The target is a peptidase S24/S26A/S26B/S26C domain-containing protein from an Acidobacteriota bacterium, possibly just one domain of it. Its site takes in exposed strand edges, the hydrophobic surface beside them and both ends of the chain. All structures and binding effects here are computational predictions, with no experimental measurements behind them.

Target sequence: MMMEIYRLKPRSEKFCLMATVGSVSAGEPQEIENIFERVDLNEFITHGSEEVFMIRADGDSMETEIISGDWLIVNRNLQANAGDKILARVGNSYTVKNFESGRNGLRLVASNGKYAPRKLTANDDCEIFGVVTHVLHSLKKI

Starting minibinder, 63 residues: MAELYFYFQGKDYVLALEKLKDKNRFYVYVVSKGEKSKEEIEKLKEEAFEEFIEALIDSEKIN

Structure prediction before any mutation:
């Protein structure tokens, strides 16, 4: 089954309140009000780009960094660098891997040691779709 | 430690996101309004999270 990919709206116009923890130094009540800002979370995440996507993680290959059911935010306007997490398209499927480079070329490596690295070659049916920039993890039982 | 908090007000809940300073990770949790059973709270959490995700994305898949 192919995992579903959705585009993030660059702006939703559904504003939330944003606050910074620990920014109050004087204890004034008005200072507390001044740390809250109305923001459009879509615009905050995308910076107005239309090339930002969300996909739900499926499987255990990226444990314990990414848990099955987490939502991933993927940006196609970023160039992948060593150390990034990326979304790769393999045939008609998608997979999340760590992006590594070395003497023998580029590799896609699972965080879960049970999975073997995959060498990335130009003639492979495997391409980088985008860079994973954020993970949304629901805290249901803390 | 969380560096930023984002709050969305719902009818029966507040959905909060905590962004950690040294990680590109949002922890998402839901605080229910009023007294509710554990079962009602768990159902509310699932519905709130789904509603939140749907608000971020276009409804049409690209694949």
């Amino acid at each position: 089954m192919m995992m579903e990919i959705y585009r993030l709206k660059p702006r939703s116009e559904k504003f939330c309140l944003m606050a910074t923890v620990g920014s109050v130094s004087a204890g004034e009540p008005q200072e507390i009000e001044n740390i809250f800002e109305r923001v459009d979370l879509n615009e905050f995440i995308t910076h107005g780009s239309e090339e930002v996507f969300m996909i739900r993680a499926d499987g255990d290959s990226m444990e314990t960094e990414i848990i099955s059911g987490d939502w991933l935010i993927v940006n196609r306007n970023l160039q992948a660098n060593a150390g990034d997490k990326i979304l790769a398209r393999v045939g008609n499927s998608y997979t999340v891997k760590n992006f590594e480079s070395g003497r023998n070329g580029l590799r896609l490596v699972a965080s879960n040691g049970k999975y073997a690295p995959r060498k990335l070659t130009a003639n492979d049916d495997c391409e980088i779709f985008g860079v994973v920039t954020h993970v949304l993890h629901s805290l249901k039982k803390i | 430690m969380a560096e930023l908090y984002f709050y969305f007000q719902g009818k029966d809940y507040v959905l909060a996101l905590e962004k950690l300073k040294d990680k590109n990770r949002f922890y998402v949790y839901v605080v229910s309004k009023g007294e509710k059973s554990k079962e009602e709270i768990e159902k509310l959490k699932e519905e709130a999270f789904e509603e939140f995700i749907e608000a971020l994305i276009d409804s049409e898949k690209i694949n």

The binder's first and third strands pair with the target's backbone, while its helix and tail lie along the neighboring surface. Each candidate changes the template, meaning the best design so far, and is compared with it. Residues belong to the binder unless marked as the target's.

## Candidate 1

F6 packs against target C16, M18, V39, L41 and F44, and I57 against target Y6 and M54. What do F6Y and I57L do?

The predicted effect is strongly negative, and no reliable pose emerges. A hydroxyl may be costly in the oily surroundings of F6, though leucine's different branching could also matter.

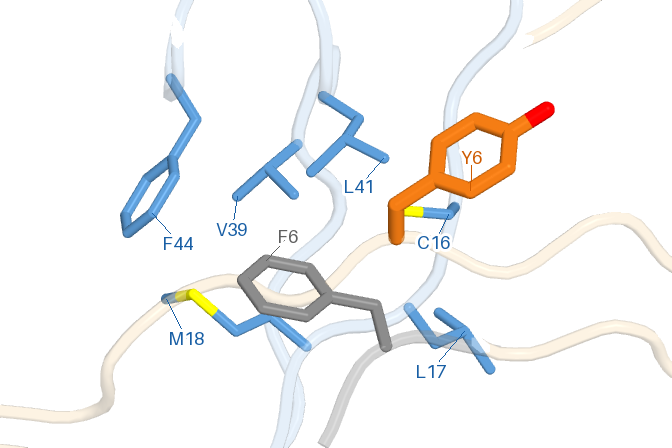
F6Y overlaid on the earlier pose near target M18, V39, L41 and F44, with the old side chain gray, the new one orange and target residues blue. In every panel, a dashed line is a polar contact in that particular model; the text goes by what most predictions agree on, which may be fewer bonds.

## Candidate 2

F8 rests on target C16 and L41, while I41 has no lasting contact. How does the binder fare with F8Y and I41Y?

It scores far below the template and cannot be placed with confidence. Tyrosine makes position 8 more polar and position 41 bulkier, but their effects cannot be separated here.

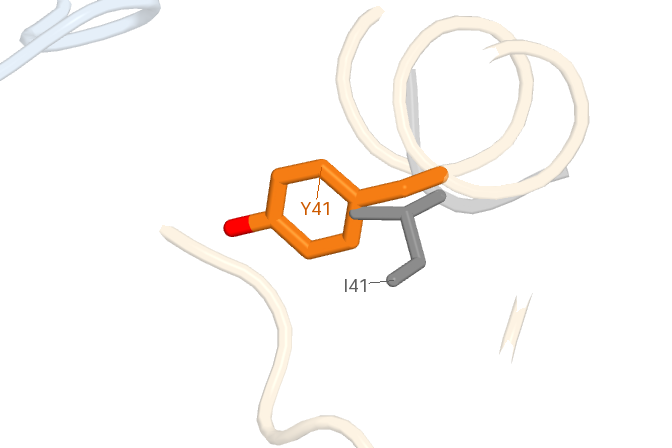
I41Y overlaid on the earlier pose, with no target residue near enough to draw.

## Candidate 3

I53 touches target W71. L56 touches target M54 and forms backbone hydrogen bonds to target K9 and N42. I62 pairs with target I5 and packs on target F53 and F129. What follows from I53F, L56H and I62A?

Predicted affinity falls sharply, and the pose is uncertain. Alanine probably leaves a hydrophobic gap, and either new ring could be a poor fit.

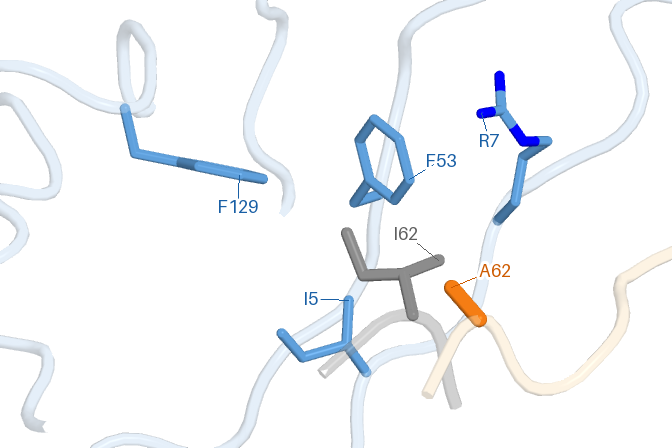
I62A with target I5, R7, F53 and F129.

## Candidate 4

A2 grazes target V21, L4 packs on target M18, T20 and F44, and D58 shares a backbone hydrogen bond with target R7. What happens with A2K, L4I and D58N?

The set is predicted to be very harmful, leaving no dependable pose. Moving the binder's charge toward positive may be unfavorable, or isoleucine may fit less well than leucine.

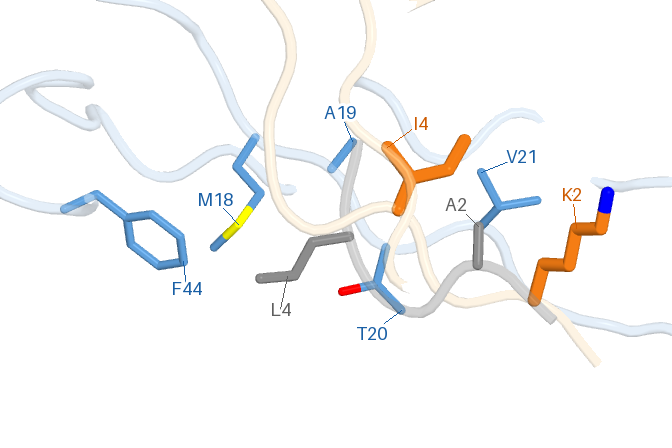
L4I and A2K with target M18, A19, T20, V21 and F44.

## Candidate 5

N24 hydrogen-bonds to the backbones of target T133 and V135 and packs on target T133 and H134. K45 only brushes target K140. Where do N24G and K45Q lead?

This candidate scores far below the template. G24 keeps just the backbone bond to target V135, while Q45 gains a hydrogen bond to target S138. L4, Y5 and I62 also lose some packing, so the cause may extend beyond the changed positions.

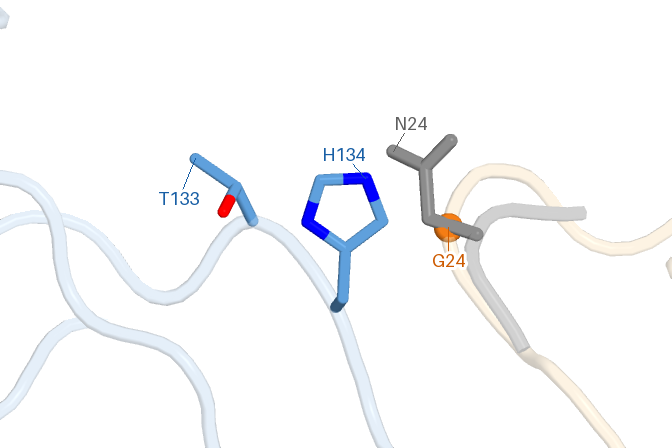
N24G beside target T133 and H134.

## Candidate 6

Y7 pairs with target L17 and packs on it and on target F36. F26 lies against target H134 and L136, its backbone bonded to target V135 and H137. K45 skims target K140. What is the effect of Y7F, F26Y and K45R?

The predicted effect is heavily negative, with no trustworthy pose. Burying a hydroxyl at position 26 is one plausible cause, though none of the changes is tested alone.

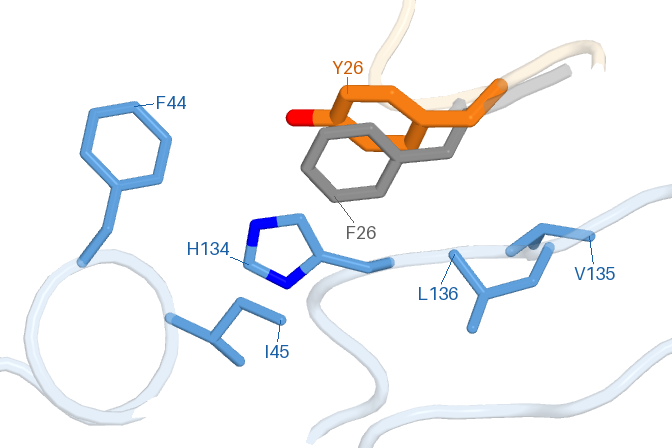
F26Y among target F44, I45, H134, V135 and L136.

## Candidate 7

E46 makes no regular contact, and I57 sits against target Y6 and M54. What comes of E46W and I57A?

Predicted affinity falls steeply, and the model cannot settle on a pose. Alanine may be too short to cover that patch, while tryptophan adds a large hydrophobic group with no evident partner.

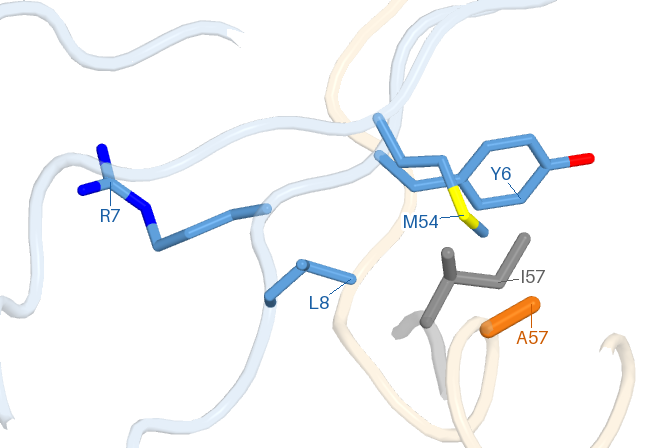
I57A near target Y6, R7, L8 and M54.

## Candidate 8

F8 contacts target C16 and L41, and S59 lightly touches target Y6. How do F8Y and S59D compare with the template?

They score below it. Y8 packs on target K14 and C16 but leaves target L41, D59 finds no steady partner, and I62 and N63 lose contacts. Both candidates with F8Y fare poorly, suggesting that the hydroxyl does not suit this hydrophobic spot.

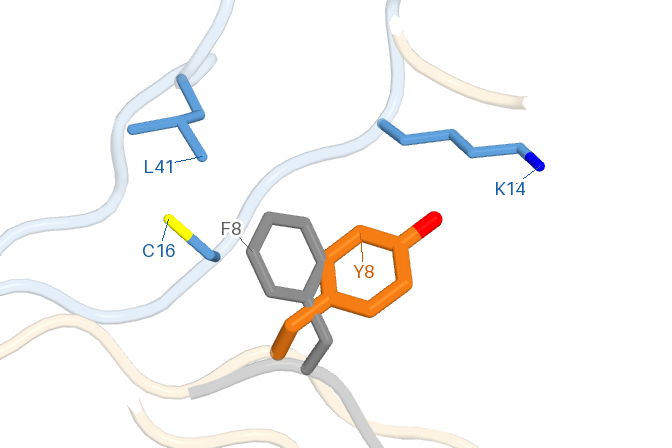
F8Y with target K14, C16 and L41.

## Candidate 9

E3 grazes target A19, T20 and V21. Y5 pairs with target A19 and packs on target V21, and F8 covers target C16 and L41. What do E3K, Y5N and F8L bring?

The trio is predicted to be very harmful. K3 hardly touches target A19, N5 keeps the backbone bond without the packing, and L8 merely brushes target F15. Losing both rings probably strips too much contact from the first strand.

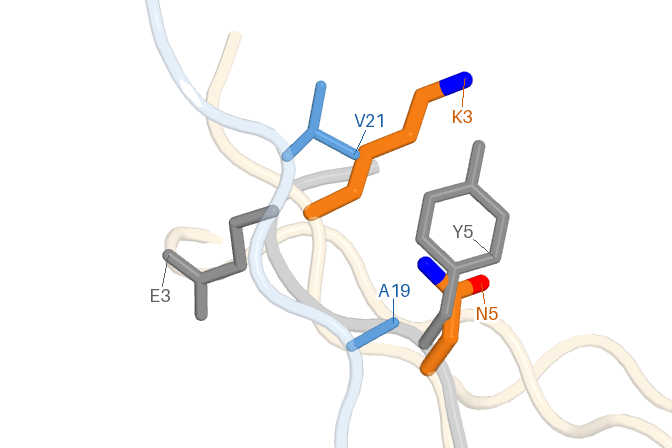
Y5N and E3K beside target A19 and V21.

## Candidate 10

V28 pairs with the backbone of target H137 and L139. L56 packs on target M54, with backbone bonds to target K9 and N42. How does the design respond to V28L and L56F?

Its predicted affinity falls a long way, and no convincing pose is found. Phenylalanine may crowd position 56, and leucine generally favors strands less than valine does.

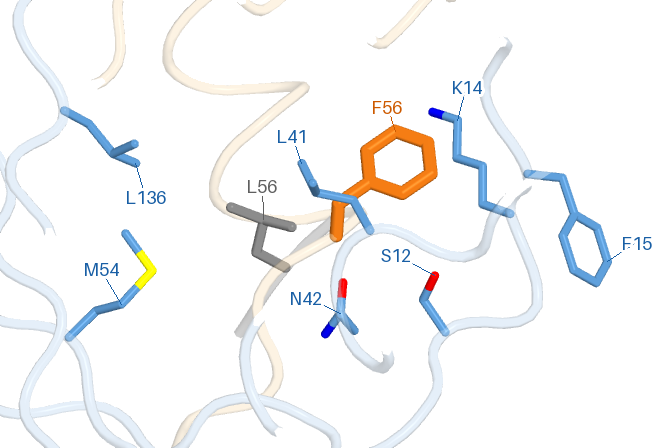
L56F overlaid on the earlier pose, near target F15, L41, N42, M54 and L136.

## Candidate 11

K19 has no steady partner, K45 brushes target K140, and K61 packs on target E4 and Y6, forming a salt bridge with the former. What happens with K19Y, K45Q and K61D?

Predicted affinity rises, and this candidate becomes the template. Y19 packs on target F44 and H134, and Q45 hydrogen-bonds to target S138 and the backbone of target L139. D61 gives up the salt bridge and only grazes target Y6. Elsewhere, F26 reaches target F44 and E18 forms a salt bridge with target K141, while N24 loses its bond to target T133. The added ring and hydrogen bonds probably outweigh the losses, but the credit belongs to the set.

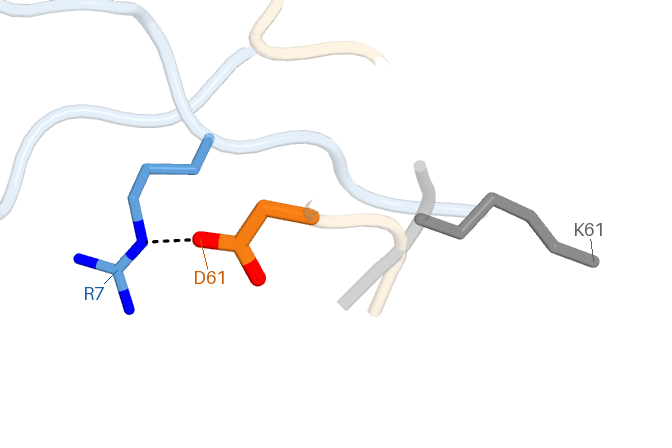
K61D near target R7, with the old binder overlaid on the new pose.

## Candidate 12

Y7 now packs on target P29 and F36 and pairs with target L17, while Y27 lies on target H137 and L139. What do Y7H and Y27E do?

The pair is predicted to be harmless but no real help, so the template stays. H7 packs on target M18 instead, and E27 retains contact with target L139. R25 takes up packing on target H137, which may compensate.

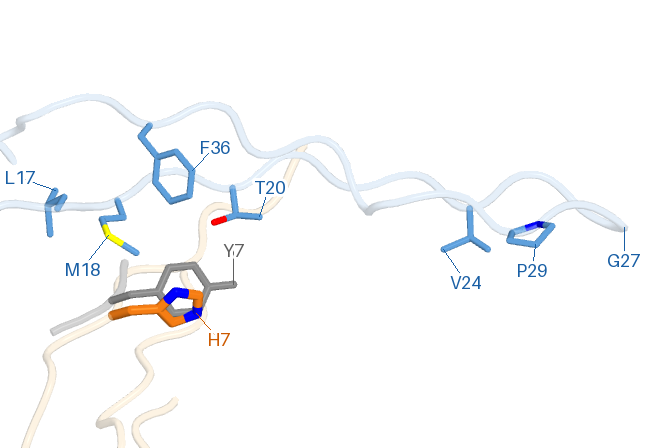
Y7H with target L17, M18, P29 and F36.

## Candidate 13

F8 sits on target C16 and L41, and V28 pairs with target H137 and L139. What is the result of F8L and V28T?

The predicted effect is negative. T28 preserves the backbone bonds, but L8 reaches only target C16. F6 also loses target V39, and E18 loses its salt bridge. As with tyrosine at position 8, contact with target L41 disappears, hinting that phenylalanine fits best.

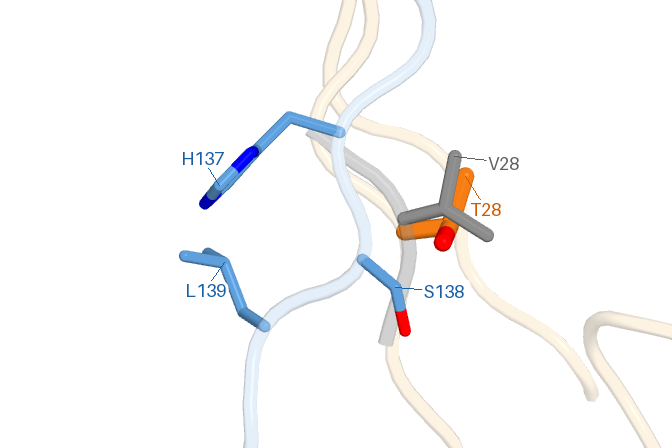
V28T alongside target H137, S138 and L139.

## Candidate 14

N24 now makes only its backbone bond to target V135, and I41 barely reaches target K141 and I142. How do N24G and I41Y fare on this template?

They score above it, and both are carried forward. G24 keeps the backbone bond. Y41 packs along target K140, K141 and I142 and hydrogen-bonds to the backbone of target K141, although Q45 loses its bond to target L139. The longer ring plausibly secures the target's tail, and glycine may cost little once asparagine's side chain is idle. Each change appeared earlier in a poorly scoring candidate, so context seems to matter.

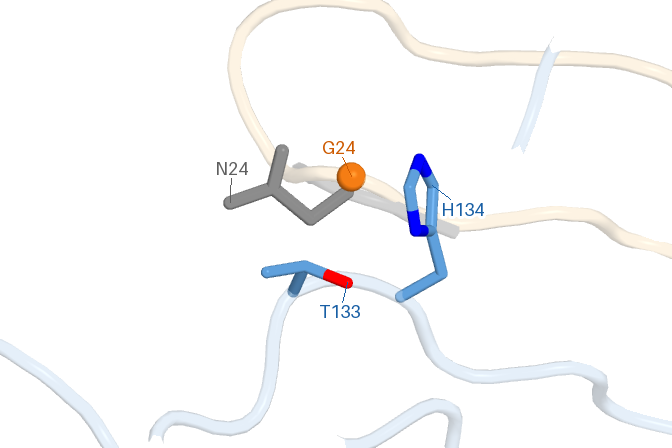
N24G next to target T133 and H134.

## Candidate 15

Y19 packs on target F44 and H134, while L56 touches target M54 and pairs with target K9. What follows from Y19D and L56F?

Predicted affinity falls sharply. D19 has no stable contact, whereas F56 packs widely, including on target L8, F15, L41, I45 and L136. The pose shifts, however, and F6 loses target A19 and F44. The larger ring may wedge the binder out of place, with the loss of Y19 adding to the cost.

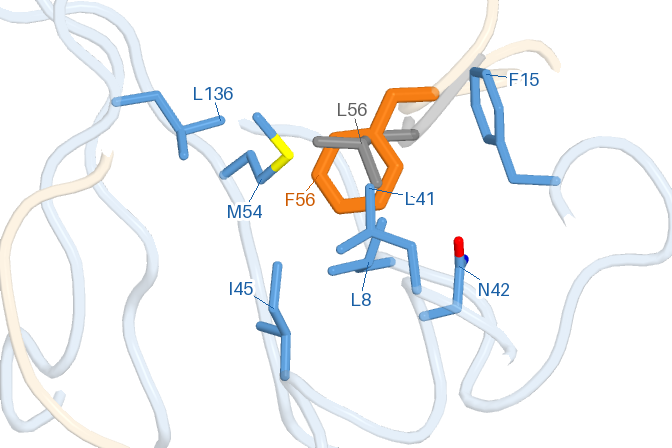
L56F among target L8, F15, L41, I45, M54 and L136.

## Candidate 16

V31 lacks a regular contact, E42 lies against target K140, and F49 packs on target W71, L136 and S138. Where do V31N, E42Y and F49H leave the design?

It scores far below the template, without a credible pose. Histidine may be too polar for the patch under F49, and E42Y removes a negative charge beside a target lysine.

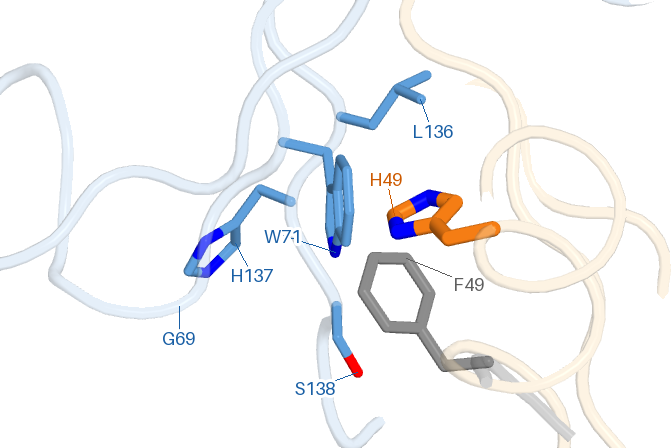
F49H overlaid on the earlier pose, near target W71, L136 and S138.

## Candidate 17

E3 skims target G22 and S23, Q45 hydrogen-bonds to target S138, and L56 packs on target M54 and pairs with target K9. What comes of E3Q, Q45K and L56Q?

The combination is predicted to be harmful. Q3 gains a backbone bond to target V21, but K45 only brushes target L139 and K140. Q56 keeps its pairing and contacts target N42 in place of target M54. Losing the serine bond and the hydrophobic contact could explain the decline.

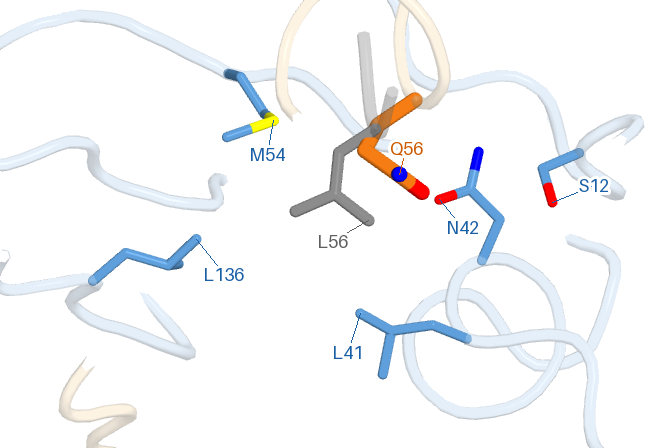
L56Q with target L41, N42, M54 and L136.

## Candidate 18

A16 has no steady contact, L56 pairs with target K9 and touches target M54, and I57 packs on target Y6, M54 and W71. What do A16V, L56I and I57Q do?

Predicted affinity stays about level, and the template is kept. V16 still finds no partner, I56 retains leucine's contacts and adds target L8 and N42, and Q57 covers the same residues as isoleucine. Position 56 seems to accept a similarly sized aliphatic group. The contacts do not explain why glutamine passes at position 57 when the candidate with leucine fared so poorly.

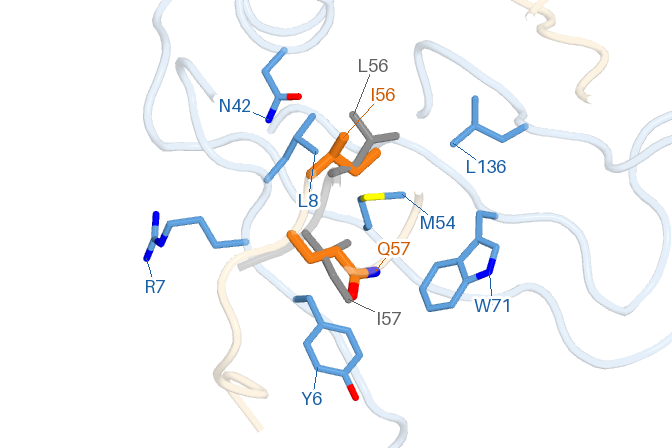
L56I and I57Q with target Y6, L8, N42, M54 and W71.

## What the predictions favor

The best design is candidate 14, which carries K19Y, N24G, I41Y, K45Q and K61D. It scores far above the start and has a confidently predicted interface.

Final sequence: MAELYFYFQGKDYVLALEYLKDKGRFYVYVVSKGEKSKEEYEKLQEEAFEEFIEALIDSEDIN

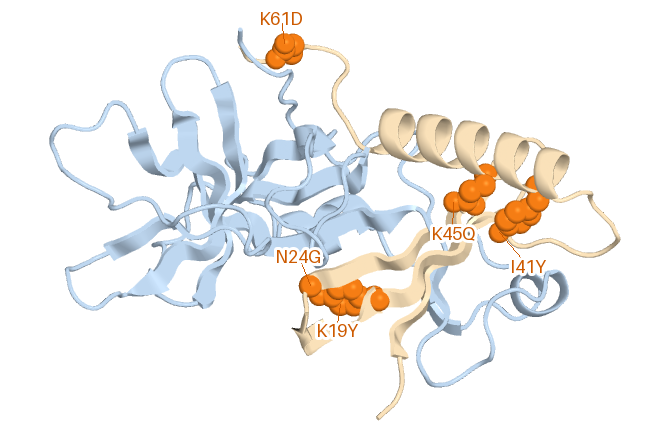
The final complex, with the target pale blue, the binder pale orange and side chains that differ from the start as orange spheres.

The predictions favor backbone pairing along several stretches: Y5 and Y7 with target T20 and M18, positions 24 to 28 with target V135 to L139, and L56, D58 and I62 with target K9, R7 and I5.

Between these, they favor hydrophobic cover. F6, Y19 and F26 gather around target F44, F8 rests on target L17, and F49 and I53 lie on target W71. Position 56 suits leucine or isoleucine against target M54, and I62 packs on target F53. Near the target's tail, the preferred groups are glutamine at 45 for a hydrogen bond to target S138, tyrosine at 41 for packing and a backbone contact, and acidic E18 and E42 beside target K141 and K140. Positions 7, 27 and 57 appear to tolerate some polar replacements.

Because changes always came in groups, the cautions are inferences. The predictions argue against making the phenylalanines at 6, 8, 26 and 49 more polar, shrinking F8 or Y19, trimming I57 or I62 to alanine, and placing a ring at position 56.